Researcher: How does the starting antibody Fv sit on its target, prolactin-induced protein from Erinaceus europaeus?

Target: MDMEIQRELENQDEITLKGSLKTELKECMVAKVFLVSSYPMSGPFYYTYTTCLCEDSPKTFYWEFPVVRQVDIALVAKIISEENICTDAISVIPNKGNFTYIRRKLSPQ

Starting design: VH: QVQLVESGPALVKPTQTLTLTCSFSGFSLSTSGVLVSWIRQPPGKALEWLALINRHDQKSYSSSLKTRLTISKDTSKSQVVLTMTNMDPVDTATYYCARLQRLSLLSFYGMDLWGRGTLVTVSS VL: QPVLTQPPSASGTPGQRVTISCSGSSSIIEFGDVSWYQQVPGTAPKLLIYGNSKRPSGVPDRFSGSKSATSASLAISGLQSEDEADYYCAAQVRSENYSDVFGGGTKLTVL

Folding the sequences together gives this model.
Amino acid sequence: MDMEIQRELENQDEITLKGSLKTELKECMVAKVFLVSSYPMSGPFYYTYTTCLCEDSPKTFYWEFPVVRQVDIALVAKIISEENICTDAISVIPNKGNFTYIRRKLSPQ
Amino acid sequence: QVQLVESGPALVKPTQTLTLTCSFSGFSLSTSGVLVSWIRQPPGKALEWLALINRHDQKSYSSSLKTRLTISKDTSKSQVVLTMTNMDPVDTATYYCARLQRLSLLSFYGMDLWGRGTLVTVSS
Amino acid sequence: QPVLTQPPSASGTPGQRVTISCSGSSSIIEFGDVSWYQQVPGTAPKLLIYGNSKRPSGVPDRFSGSKSATSASLAISGLQSEDEADYYCAAQVRSENYSDVFGGGTKLTVL
Repeated sequence: MDMEIQRELENQDEITLKGSLKTELKECMVAKVFLVSSYPMSGPFYYTYTTCLCEDSPKTFYWEFPVVRQVDIALVAKIISEENICTDAISVIPNKGNFTYIRRKLSPQ
Repeated sequence: QVQLVESGPALVKPTQTLTLTCSFSGFSLSTSGVLVSWIRQPPGKALEWLALINRHDQKSYSSSLKTRLTISKDTSKSQVVLTMTNMDPVDTATYYCARLQRLSLLSFYGMDLWGRGTLVTVSS
Repeated sequence: QPVLTQPPSASGTPGQRVTISCSGSSSIIEFGDVSWYQQVPGTAPKLLIYGNSKRPSGVPDRFSGSKSATSASLAISGLQSEDEADYYCAAQVRSENYSDVFGGGTKLTVL
């Protein structure tokens, strides 16, 4: 799991956050990927992705939102049981590692 | 030339799945602030927003139709696809795809480019 | 599901000023961007007003928009026969999902 922050040149309070996720397991799993924060954020921050995560198929996720004060955030990936997300493979729920996160502190400009 | 074109027209039987493709040219969905939206209009009735998708594969659906709709994109083909399950005669309408532009995080230019629309008829 | 309410019809004579209203909750009107669309029967809608009050290139300045907390208005001054069309308000709100909603439309008749 990795996180990269980009800022828009024309709007310095607006951030593009890039999250990357991959599995080292040989099985497919359904992941819910979302952000959490120490302080209430604007609506776009709360968009939640649902994706099929397989070996050698890393996924990239983006959020665009304003940051108007210093805040602690986390990128969270949670393995869930949802049908019809992994159409070409059987998905599993591992006994361990079904919840992971990475933290970052964000500041205005 | 900057345009969007919907596939069809289509005749669909009740319970079948509708698949519509929006093919566009002269702009790219990979451009920041560009979204593609689907809207329908039953004959003689109001416009109804259905769904949209942006360059980051973030999707939004009309709450009343959410369980029946799936939107997807193929940026390399300049295409957006709408799938609607369990069609019913009340779903008979002209279906439009449109470009929605965001000027900033807080402001929108609106749907400044529309396809000509495609008629979808649902009958037994 | 958010709702935008418009009068079903409006009318005026050439040269008059006509106002079309659009009512909704403050969660979509005050905190969203309101746009207006003109639809001539048998054609696709055309963007007329965006960002509550701004005009795209090629739209005459006799079309104007404004809003308050729960209401938006489209005004057409110097009414012309070609202004006879359906008019829709719409709101775009940047929430966790992008949200979009259209009003029920107003049929404008030029007498």

Modeller: All structures and binding effects here are computed, with no experimental measurements behind them. Numbering is sequential along each chain; H: and L: mark the heavy and light chains, and unprefixed residues are the target's.

In CDR-H2, H:Arg55 forms a salt bridge with Glu64, while H:His56 rests against Tyr62 and Glu64 and hydrogen-bonds to the latter. H:Gln58 lies against Tyr47 and Tyr49, with hydrogen bonds to Tyr49 and the Tyr62 backbone. The backbone of H:Lys59 hydrogen-bonds to Tyr47. In CDR-H3, H:Arg102 pairs with Glu14 and Glu64, and H:Leu105 contacts Glu14 and Phe65. In CDR-L3, L:Arg94 meets Pro44 and L:Glu96 meets Tyr46.

Researcher: What does H:H56K + L:E96S do?

Modeller: The calculation strongly disfavors it, so the starting design remains the current lead. Lysine replaces the ring lying against Tyr62 with a flexible chain, and serine shortens the side chain beside Tyr46. Lost packing may outweigh any attraction between lysine and Glu64, but the mutant cannot be placed reliably.

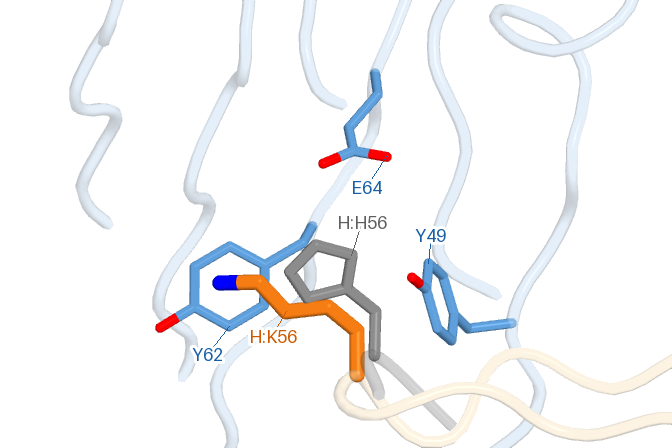
H:H56K near Tyr49, Tyr62 and Glu64, overlaid on the earlier pose, with the old side chain gray, the new one orange and target residues blue. Each close-up shows one of several predicted models, with close polar atoms joined by dashes; the description keeps to bonds found in a majority of the models.

Researcher: And H:S32K + L:E96P?

Modeller: The predicted effect is positive, and this mutant becomes the current lead. In CDR-H1, H:Ser32 only grazes Glu8, whereas the longer, positively charged lysine makes a salt bridge with Glu14. L:Pro96 keeps the Tyr46 contact and may stiffen its loop. The new charge pair is a plausible cause, though the two mutations are not separated.

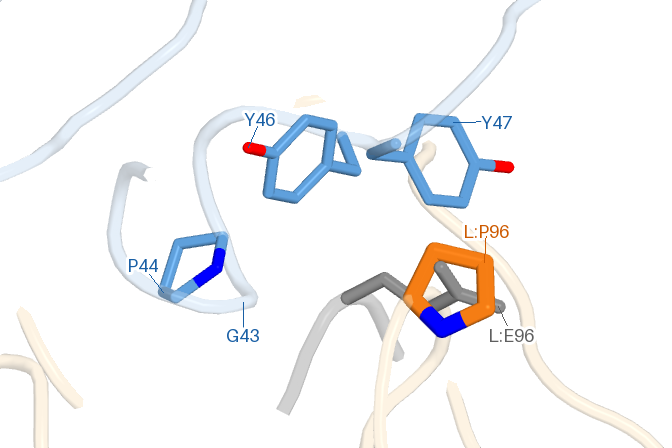
L:E96P beside Gly43, Pro44, Tyr46 and Tyr47.

Researcher: How does H:L105R + L:P96V + L:D100R fare?

Modeller: It is predicted to weaken binding greatly. H:Leu105 fits against Glu14, Glu64, Phe65 and Pro66, a partly nonpolar patch that may suit arginine poorly; the arginine only skims Asn11, Gln12 and Asp13. L:Val96 loses Tyr46, and position L:100 has no lasting contact either way. The binder shifts, breaking the bridges from H:Lys32 to Glu14 and H:Arg102 to Glu64. New links to Glu14 from H:Arg102 and H:Ser107 apparently fail to compensate.

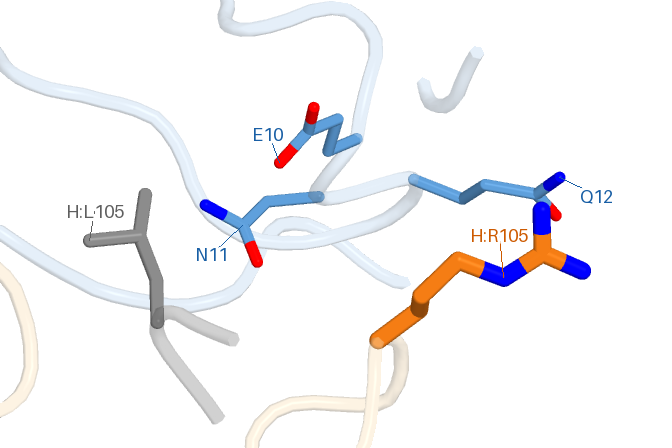
H:L105R near Glu10, Asn11 and Gln12, with the old binder overlaid on the new pose.

Researcher: What about H:Q58L + L:S95I + L:Y98L?

Modeller: By the model, it is far less likely to bind. No dependable pose emerges, but leucine cannot make the side-chain hydrogen bonds of H:Gln58. That seems the likeliest cost, since in the current lead L:Ser95 has no stable contact and L:Tyr98 only brushes Pro44.

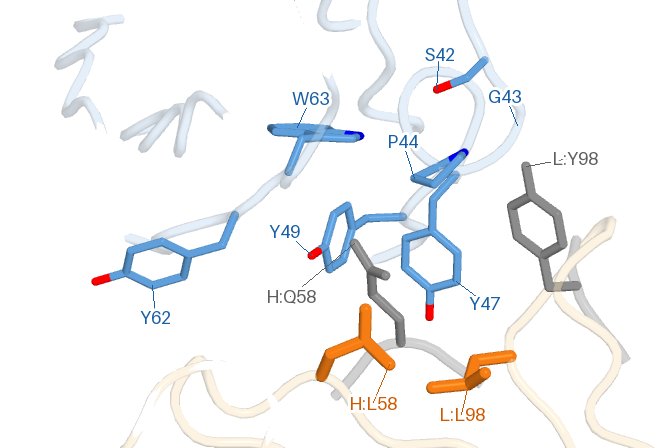
H:Q58L and L:Y98L with Pro44, Tyr47, Tyr49 and Tyr62.

Researcher: And H:Q58E + H:L105R + L:N97F?

Modeller: The predicted effect is strongly negative. Charges replace both the neutral amide beside Tyr49 and the leucine against Phe65 and Pro66, while the Tyr47 contact of L:Asn97 is handed to a ring. With the mutant's placement uncertain, the damage cannot be assigned to one mutation.

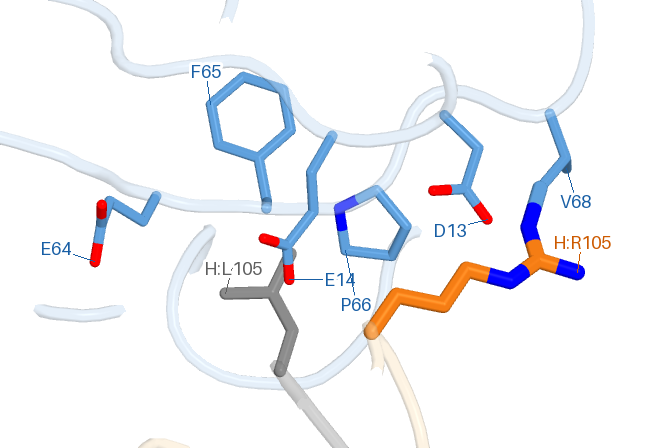
H:L105R with Glu14, Glu64, Phe65 and Pro66.

Researcher: What happens with H:K32S + H:Q58E?

Modeller: It is heavily disfavored by the calculation. Returning to serine removes the charge that pairs with Glu14. Glutamate resembles glutamine in shape but lacks its hydrogen-bond donor, and brings negative charge toward an already acidic surface. Both may matter, though there is no trustworthy pose to check.

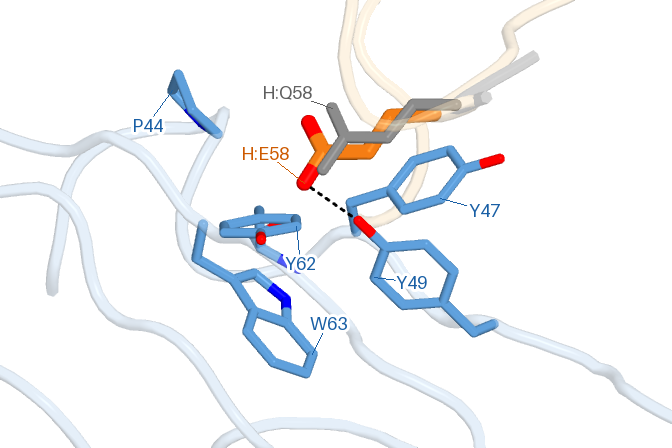
H:Q58E among Tyr47, Tyr49, Tyr62 and Trp63.

Researcher: How about H:H56W + H:L105V?

Modeller: Predicted binding is about unchanged, so neither mutation is kept. Tryptophan gives up histidine's hydrogen bond but covers Thr16 as well as Tyr62 and Glu64. Valine retains leucine's partners, adding Pro44 and a backbone hydrogen bond to Glu14. Meanwhile Glu64 trades its salt bridge with H:Arg55 for one with H:Lys32. Gains and losses may cancel.

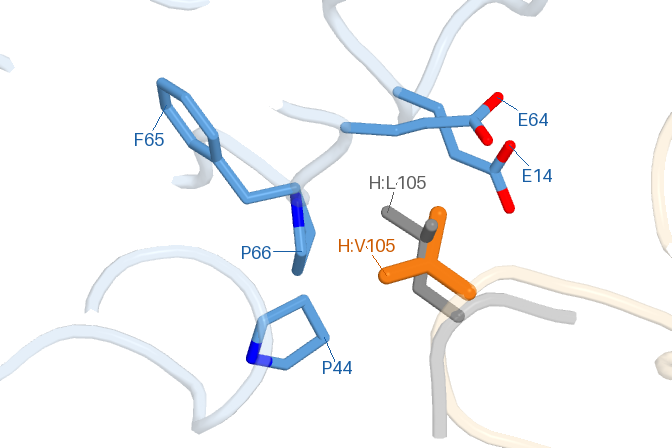
H:L105V with Glu14, Pro44, Glu64, Phe65 and Pro66.

Researcher: What does H:R102N + H:L106Q + L:S95G give?

Modeller: A mutant much less likely to bind, by the model. The bridge from H:Arg102 to Glu64 is the only substantial contact at stake, since H:Leu106 merely grazes Ser42 and L:Ser95 holds nothing steadily. Altered loop shape or flexibility could also contribute, and without a reliable pose the cause stays open.

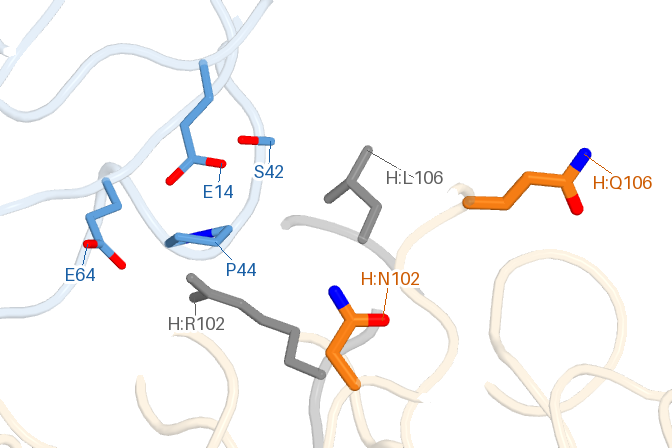
H:R102N and H:L106Q overlaid on the earlier pose, near Glu14, Ser42, Pro44 and Glu64.

Researcher: And H:Q58I + H:R102Y + H:L105N?

Modeller: This is predicted to weaken binding sharply. Isoleucine lacks the amide that bonds to Tyr49, tyrosine lacks the charge that pairs with Glu64, and asparagine puts a polar group where leucine meets Phe65. Any of these could contribute; the model finds no convincing arrangement for the complex.

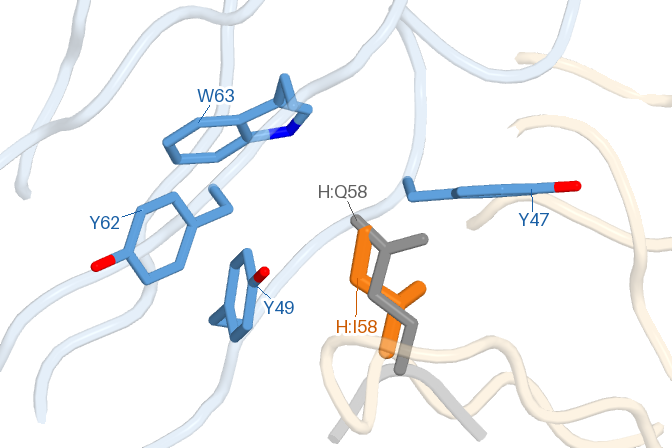
H:Q58I beside Tyr47, Tyr49, Tyr62 and Trp63.

Researcher: What about H:R55H + H:Q58N?

Modeller: The calculation disfavors it by a wide margin. Histidine is shorter than arginine and mostly neutral, making it a poor salt-bridge partner for Glu64. Asparagine keeps the amide but is one carbon shorter, perhaps too short to reach Tyr49 and the Tyr62 backbone. These are inferences, as the pose is unresolved.

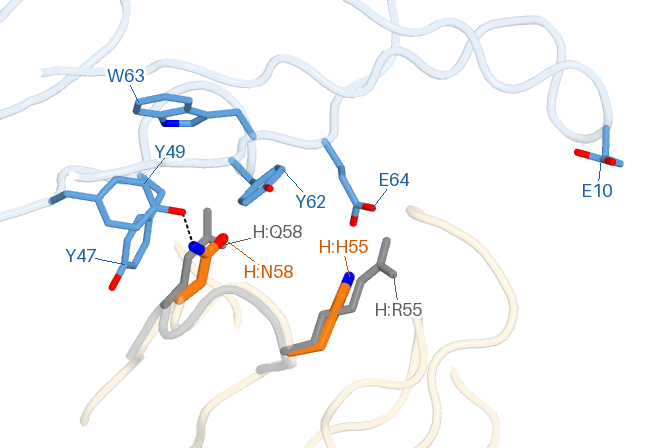
H:Q58N and H:R55H with Tyr47, Tyr49, Tyr62 and Glu64.

Researcher: How does H:L106T + H:M111L + L:N97F fare?

Modeller: It is favored by the calculation, and all three mutations join the current lead. Where L:Asn97 meets Tyr47, phenylalanine lies against both Tyr47 and Pro44, rings that suit an aromatic partner. L:Pro96 loses its Tyr46 contact, and neither H:Thr106 nor H:Leu111 engages the target steadily. The phenylalanine offers the most visible explanation, but indirect effects within CDR-H3 remain possible.

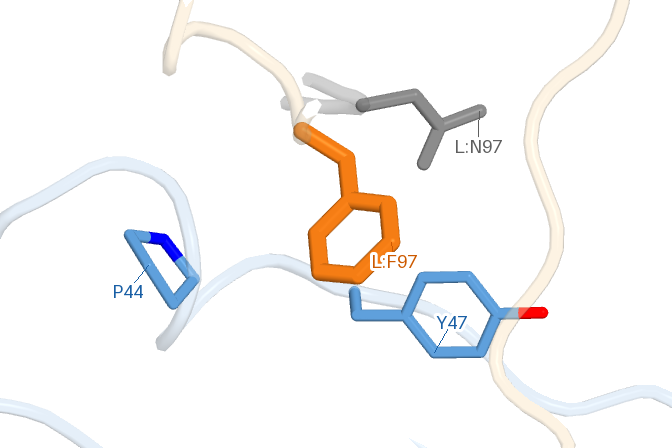
L:N97F beside Pro44 and Tyr47.

Researcher: And H:L105N + L:P96I + L:F97P?

Modeller: The predicted effect is negative. H:Asn105 leaves the patch around Phe65 and makes a backbone hydrogen bond to Asn11. L:Pro97 keeps Tyr47 but exchanges Pro44 for Tyr46, and L:Ile96 has no consistent partner. The binder moves: H:Lys32 loses its Glu14 bridge, and H:Arg102 switches from Glu64 to Glu8. This fits a role for a nonpolar residue at H:105 in holding the pose.

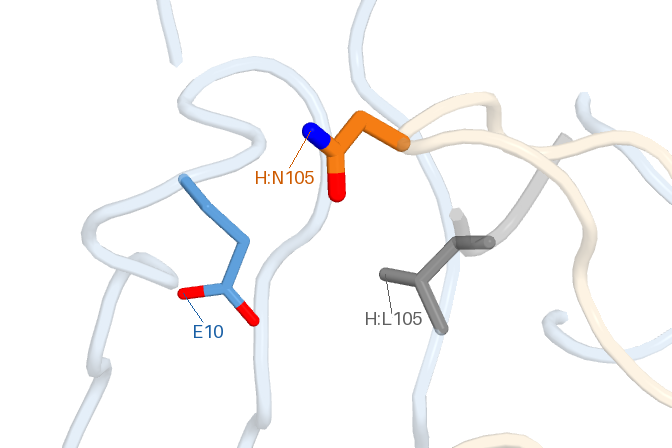
H:L105N near Glu10, with the old binder overlaid on the new pose.

Researcher: What does H:H56F + H:R102L + H:L103I do?

Modeller: It is predicted to strengthen binding and becomes the current lead. Phenylalanine loses histidine's hydrogen bond but spreads over Thr16, Tyr62 and Glu64, and H:Leu105 gains a backbone hydrogen bond to Glu14. Neither H:Leu102 nor H:Ile103 makes a lasting contact, so the bridge from H:Arg102 is dispensable in this setting, perhaps because H:Arg55 still pairs with Glu64. No single mutation can be credited.

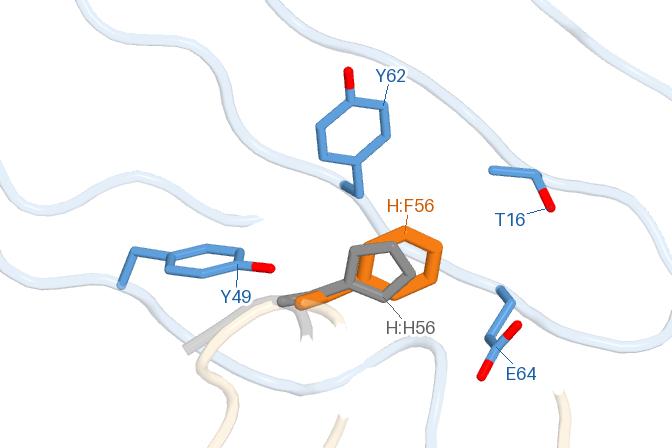
H:H56F with Thr16, Tyr49, Tyr62 and Glu64.

Researcher: How about H:N54V + H:Q58R?

Modeller: The model makes this mutant far less likely to bind. H:Asn54 has only a glancing contact with Glu64, so suspicion falls on replacing H:Gln58. Arginine can donate hydrogen bonds but may be too long for the site among the tyrosines. No settled pose is available to confirm that.

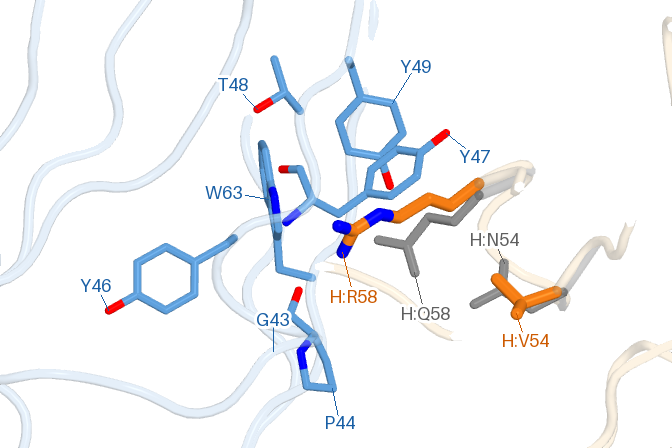
H:Q58R and H:N54V overlaid on the earlier pose, near Pro44, Tyr47, Tyr49 and Trp63.

Researcher: And H:K32W + H:S104A?

Modeller: The calculation disfavors it. H:Lys32 lies along Glu8 and pairs with Glu14, whereas neutral tryptophan only skims Glu14 and Glu64. Position H:104 brushes Glu14 as either serine or alanine, so the lost charge pair is the more probable cause.

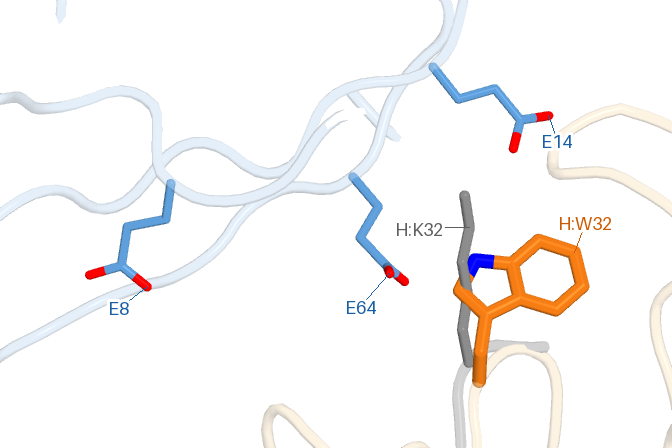
H:K32W near Glu8, Glu14 and Glu64.

Researcher: What happens with H:R55H + H:L105I?

Modeller: Binding is predicted to weaken. H:His55 loses the Glu64 salt bridge and finds no steady replacement. H:Ile105 keeps leucine's packing and adds Pro44, but lacks the backbone hydrogen bond to Glu14. Either polar loss could account for the result.

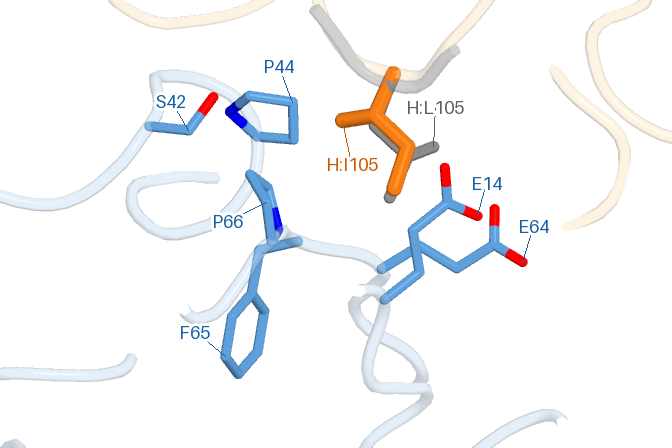
H:L105I with Glu14, Pro44, Glu64, Phe65 and Pro66.

Researcher: Which design comes out best overall?

Modeller: The one carrying H:S32K + H:H56F + H:R102L + H:L103I + H:L106T + H:M111L + L:E96P + L:N97F. The calculation strongly favors it over the start, and its interface is predicted with confidence.

Final design: VH: QVQLVESGPALVKPTQTLTLTCSFSGFSLSTKGVLVSWIRQPPGKALEWLALINRFDQKSYSSSLKTRLTISKDTSKSQVVLTMTNMDPVDTATYYCARLQLISLTSFYGLDLWGRGTLVTVSS VL: QPVLTQPPSASGTPGQRVTISCSGSSSIIEFGDVSWYQQVPGTAPKLLIYGNSKRPSGVPDRFSGSKSATSASLAISGLQSEDEADYYCAAQVRSPFYSDVFGGGTKLTVL

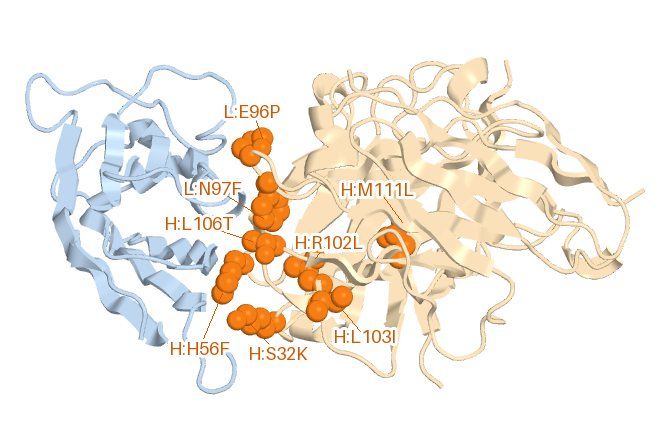
The whole final complex, with the target pale blue, the binder pale orange and side chains that differ from the start as orange spheres.

Researcher: So what does this target want from a binder?

Modeller: The predictions favor positive charges placed to meet particular glutamates: H:Lys32 at Glu14 and H:Arg55 at Glu64. Among the tyrosines they favor H:Gln58, a neutral amide long enough to bond to Tyr49 and the Tyr62 backbone, alongside the backbone bond from H:Lys59 to Tyr47. Every mutant replacing that glutamine fares far worse, although each also carries other mutations.

For packing, they favor an aromatic ring at H:56 against Thr16, Tyr62 and Glu64, and an aliphatic side chain such as leucine at H:105 against Phe65 and Pro66. The light chain completes the final interface with L:Phe97 on Tyr47 and L:Tyr98 on Pro44.

The combined mutants argue against lysine at H:56, arginine or asparagine at H:105, and removing the charge at H:32 or H:55. An acidic surface does not call for positive charge everywhere: the best predicted design does without H:Arg102.